# Substitutions in a minibinder against acyl carrier protein

The binder covered a mostly helical surface of an acyl carrier protein from the Bacteroidota/Chlorobiota group. A small hydrophobic patch lay between acidic side chains on one side and a glutamate and lysine on the other. The 67-residue binder met this surface with its first and third helices.

Target sequence: MQKEDIIERVNLFLVEEFELEEEQLVAEALLKDDLDIESLDFVDIAVIIEKEFNFQMKTEEMAKLKTLNDFYNYLDQQLNK

Starting binder: SEFERTKRRLVGFANNTFDLLEARGTLTSAEANAGRRRVAALDADPPPAVITPLEEIAAILRRKLSQ

This is the structural model for those sequences.
Amino acid sequence: MQKEDIIERVNLFLVEEFELEEEQLVAEALLKDDLDIESLDFVDIAVIIEKEFNFQMKTEEMAKLKTLNDFYNYLDQQLNK
Amino acid sequence: SEFERTKRRLVGFANNTFDLLEARGTLTSAEANAGRRRVAALDADPPPAVITPLEEIAAILRRKLSQ
């Protein structure tokens, strides 16, 4: 799966499920401080990721990510192992 | 508001998780549909303490995800 496809699918669920605006979804956006994605949201996101990518993401790994670009790169790395 | 955001997040989580657990075979279609109807009823006509039953559903679903 190409990184561009990952970005498109992630941004879609962030807009639809987390009511974020496309303008907020810049690579440098901080997941917590800019996008209001907190540890309480990590299980919700993990469920969506498994549905979209058939990949069981550990919430402990998500806690290590700082920016939206970190999240894209993490998924790209995991899905293309 | 924080209340409305929390309700939307719990409803979204539950519905996504019913879909996932049905696809995994952890829930039958009948069980998943019963859960979907329960959540839809709470969402459509929320009692004053609607967050409590939604959190209870979410807790059950989180335990099933750990399988």

Nothing here was measured: the structures and binding effects were computed, and are at best plausible estimates. Each candidate was made from the parent, the best design up to that point, and compared with it.

## The face of helix 1

R9N sent computed binding down sharply. In the parent, the binder's Arg9 lay against target Phe18 and formed a salt bridge with target Asp41. The candidate could not be placed reliably, but a short, neutral asparagine presumably lacked both the reach and the charge for this acidic region.

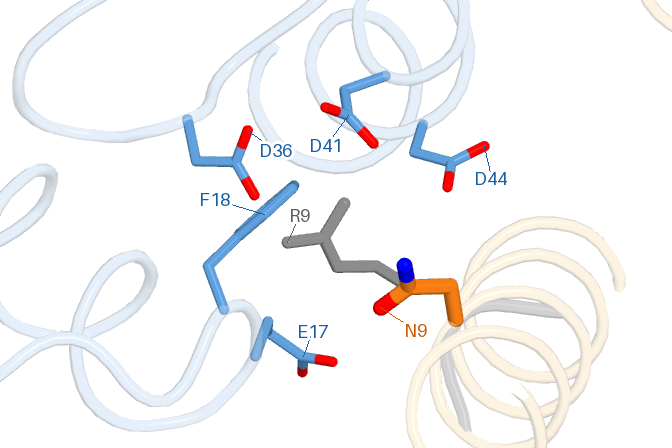
R9N laid onto the parent's pose, with the old side chain gray, the new one orange, and target residues including Phe18, Asp41 and Asp44 blue. The close-ups each come from a single predicted structure, whose polar contacts are dashed; the discussion ignores those that don't recur across predictions.

N16H was predicted to be harmful. The binder's Asn16 had made a hydrogen bond to target Lys51. No trustworthy arrangement emerged for histidine, whose bulkier ring may have been unable to offer an acceptor in the same place.

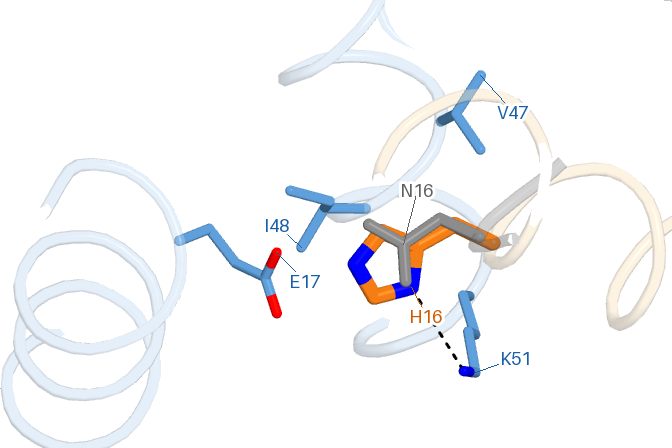
N16H with target Glu17, Val47, Ile48 and Lys51.

T17L came out behind in the prediction. The binder's Thr17 had only grazed target Val47. Leucine offered more hydrophobic surface but may have crowded the helices apart; its contacts remained uncertain.

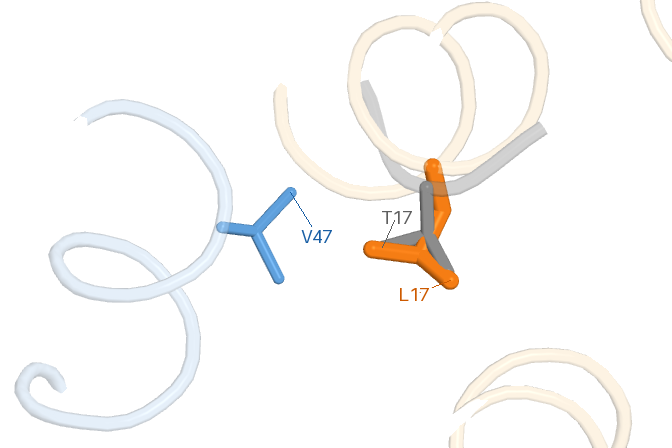
T17L beside target Val47.

D19F was expected to hurt binding. The binder's Asp19 had rested against target Lys51 and paired with its positive charge. The new complex was poorly defined, but phenylalanine cannot form that salt bridge, which was the likely cost.

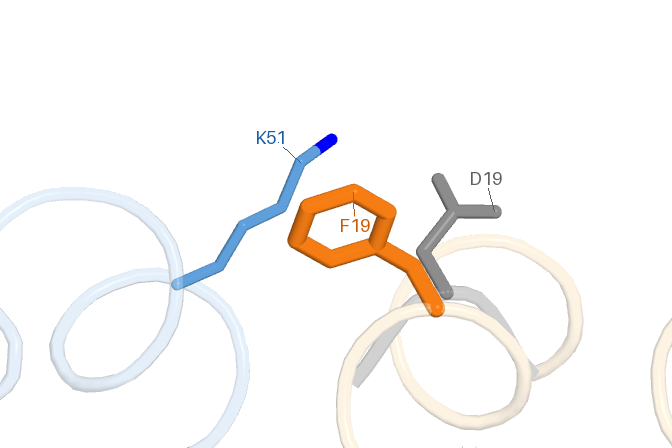
D19F beside target Lys51.

## Helix 3 and the flanks of the site

L65F was predicted to boost binding. On binder helix 3, Leu65 had touched target Val47, whereas Phe65 spread across target Val43, Ala46 and Val47. The broad ring probably covered the hydrophobic patch more fully. The binder's Arg5 also gained a salt bridge with target Glu19, and this candidate became the parent.

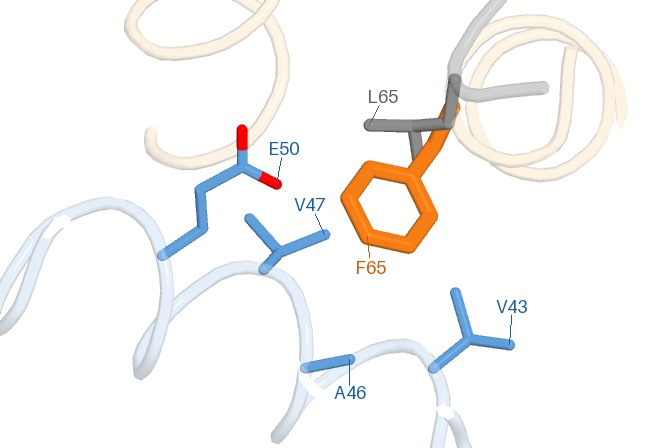
L65F with target Val43, Ala46, Val47 and Glu50.

R5F with D19G came out far behind in the prediction, without a dependable binding position. The pair removed salt bridges on opposite flanks, from binder Arg5 to target Glu19 and from binder Asp19 to target Lys51. Glycine may also have loosened helix 1, but the substitutions' effects could not be separated.

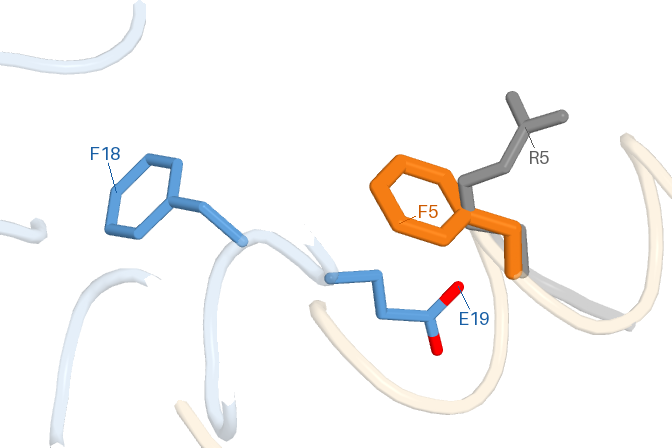
R5F laid onto the parent's pose, with target Phe18 and Glu19.

R62W was predicted to diminish binding greatly. In the parent, Arg62 of binder helix 3 lay along target Val43 and formed a salt bridge with target Asp44. Tryptophan's placement was unresolved; its rigid, uncharged ring probably suited this boundary between hydrophobic and acidic surface poorly.

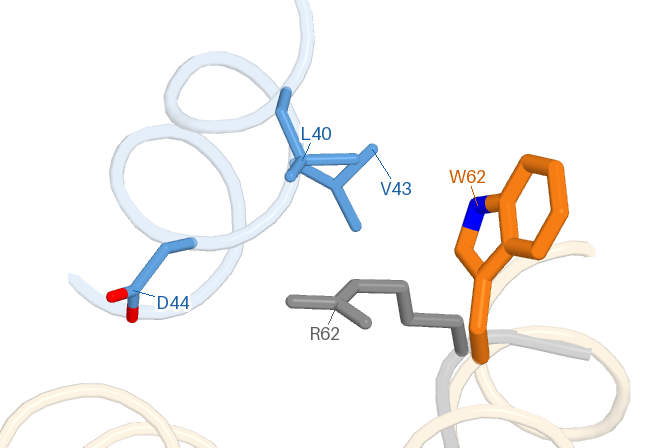
R62W with target Leu40, Val43 and Asp44.

With R24T, computed binding went down steeply. Arg24 of binder helix 1 had formed a salt bridge with target Glu50, which threonine scarcely reached. This edge of the site appeared to need a long, positively charged side chain.

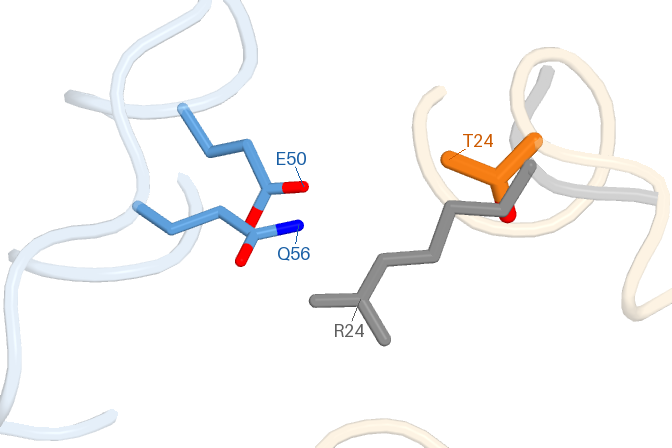
R24T with target Glu50 and Gln56.

R9P with L20R was predicted to be very harmful, and gave no credible complex. The binder's Arg9 had contacted Phe18, Asp41 and Asp44 on the target, while its Leu20 had nestled against target Val47, Glu50 and Lys51. Proline removed a charge and probably distorted helix 1, and arginine put a positive charge near target Lys51. Either could have accounted for the loss.

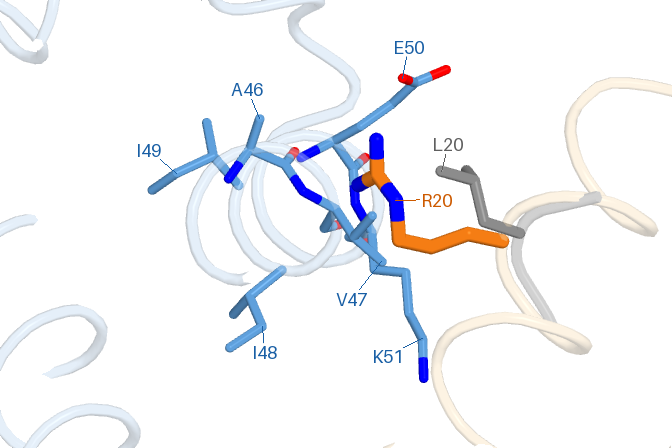
L20R laid onto the parent's pose, near target Val47, Glu50 and Lys51.

R5K with L20F was expected to hurt badly. Lysine kept the charge with which binder Arg5 had engaged target Glu19, though with less reach. Phenylalanine added bulk where binder Leu20 had met target Val47, Glu50 and Lys51. Crowding was plausible, but the geometry was uncertain and neither substitution was tried alone.

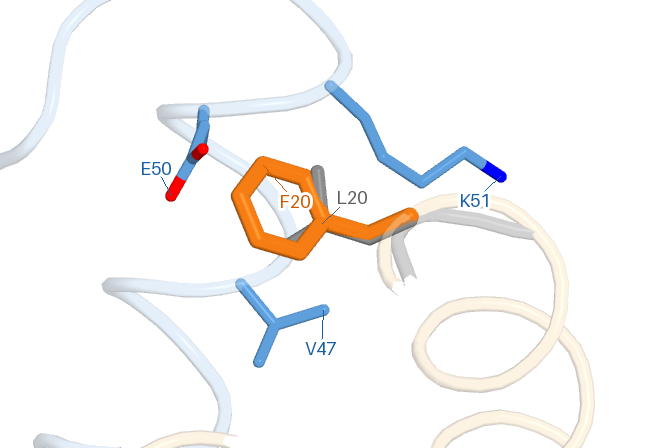
L20F laid onto the parent's pose, with target Val47, Glu50 and Lys51.

## Around target Val43 and Val47

R62M was predicted to diminish binding. Methionine kept the contact with target Val43 but lost the salt bridge to target Asp44. Elsewhere, binder Arg5 switched from target Glu19 to Asp36, and binder Asn16 no longer leaned on target Lys51. Hydrophobic contact alone seemed insufficient to replace the arginine.

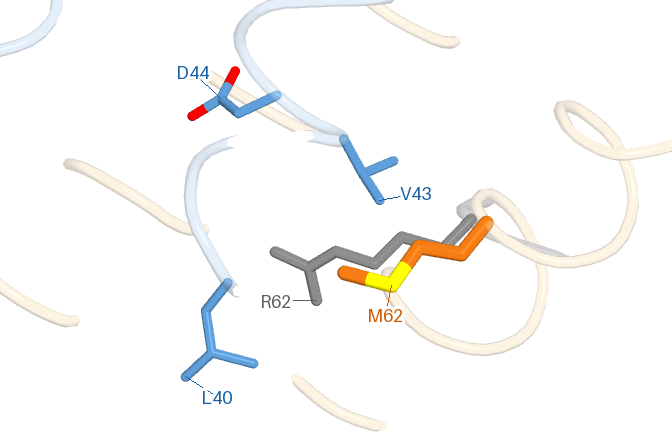
R62M with target Leu40, Val43 and Asp44.

S66L left computed binding about level. Ser66 of binder helix 3 had made no consistent target contact, and leucine reached target Val43. The added contact brought no evident benefit, so the parent was retained.

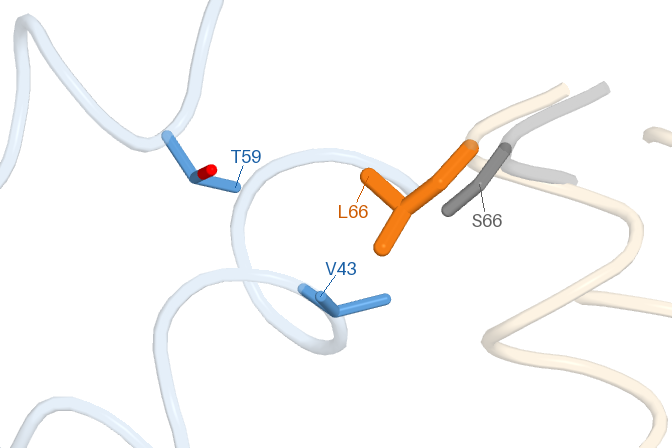
S66L with target Val43 and Thr59.

L20V with S66L came out far ahead in the prediction. The binder's Leu66 again met target Val43, while its Val20 kept the contacts with target Glu50 and Lys51 but gave up Val47. Since S66L alone had been neutral, the gain seemed to depend on L20V, by itself or together with Leu66. The contacts did not explain its size, though a smaller side chain may have let helix 1 settle better. Both substitutions were carried forward.

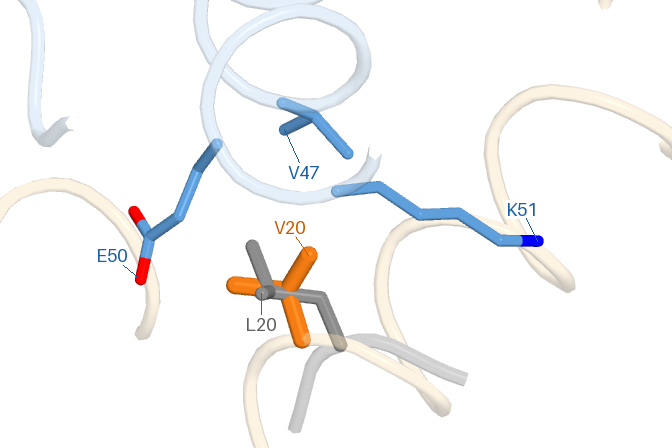
L20V with target Val47, Glu50 and Lys51.

F13N was predicted to be helpful. Phe13 of binder helix 1 had pressed against target Val43 and Asp44; asparagine stayed against Asp44 and donated a hydrogen bond to it. An amide was probably a better neighbour for that carboxylate than a nonpolar ring. Binder Val20 also gained contact with target Val47.

Meanwhile, binder Arg5 lost its close packing with target Glu19, as did binder Thr17 with target Val47. The salt bridge from binder Arg62 to target Asp44 disappeared too, suggesting that it was dispensable once Asn13 was present. This candidate became the parent.

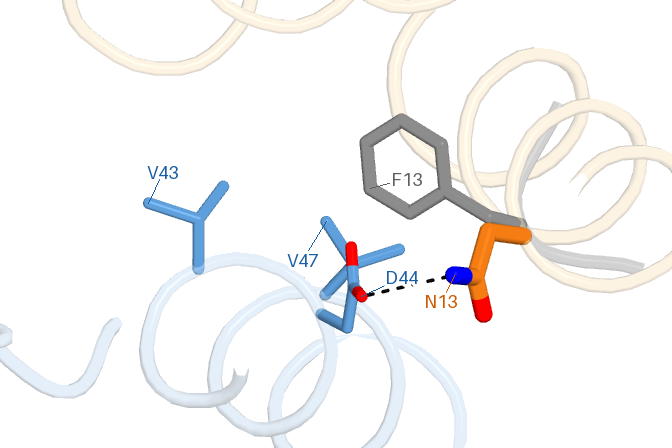
F13N with target Val43, Asp44 and Val47.

F65Q drove computed binding far down. The binder's Phe65 had covered target Val43, Ala46 and Val47, and with glutamine there was no convincing docked structure. A polar amide was presumably a poor cover for these hydrocarbon side chains.

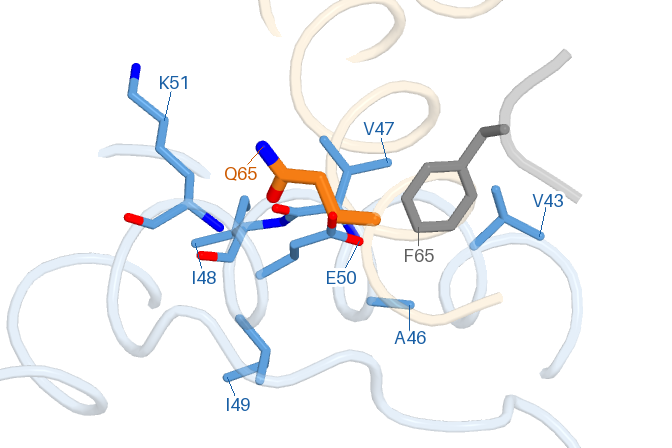
F65Q laid onto the parent's pose, near target Val43, Ala46 and Val47.

R62V with F65R was expected to hurt severely. The binder's Arg62 had touched target Val43, beside the patch covered by its Phe65. Valine shortened the first side chain, and arginine put a charge over nonpolar surface. The candidate's position was indeterminate and the blame could not be divided, although F65Q suggested that losing the ring might have been enough.

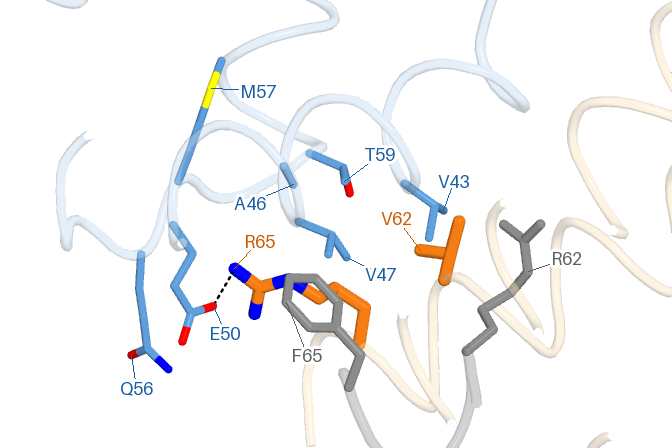
F65R and R62V, near target Val43, Ala46, Val47 and Glu50.

## The interface as a whole

The best design carried F13N, L20V, L65F and S66L, and came out far ahead of the starting binder in the prediction.

Final binder: SEFERTKRRLVGNANNTFDVLEARGTLTSAEANAGRRRVAALDADPPPAVITPLEEIAAILRRKFLQ

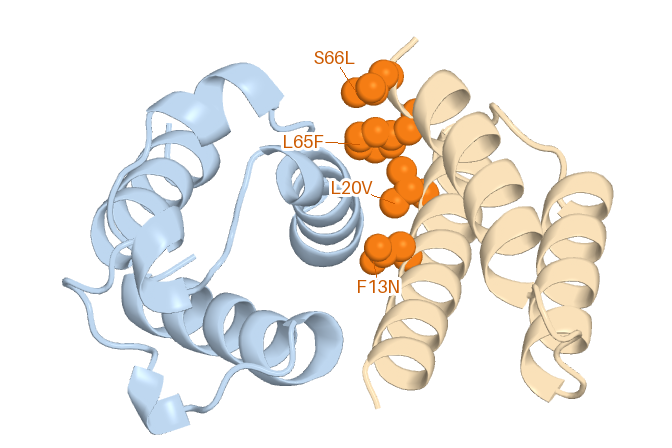
The final complex, with the target pale blue, the binder pale orange, and side chains that differ from the start as orange spheres.

The predictions favored hydrophobic cover for target Val43, Ala46 and Val47, best supplied by phenylalanine at binder position 65. Beside it, binder Arg62 and Leu66 touched target Val43. Arginine fared better at 62 than methionine or tryptophan, whereas Leu66 was neutral alone. Along binder helix 1, modest side chains were preferred: Asn13 and Asn16 for hydrogen bonds to target Asp44 and Lys51, threonine at 17, and valine at 20 in the company of Leu66.

On the flanks, the predictions favored complementary charges: binder Arg9 for target Asp41 and Asp44, binder Asp19 for target Lys51, and binder Arg24 for target Glu50. Binder Arg8 paired with target Glu19 but was never varied. The changes to avoid, by these predictions, were removing the flanking charges, adding bulk at binder positions 16, 17 and probably 20, and placing a polar side chain at 65.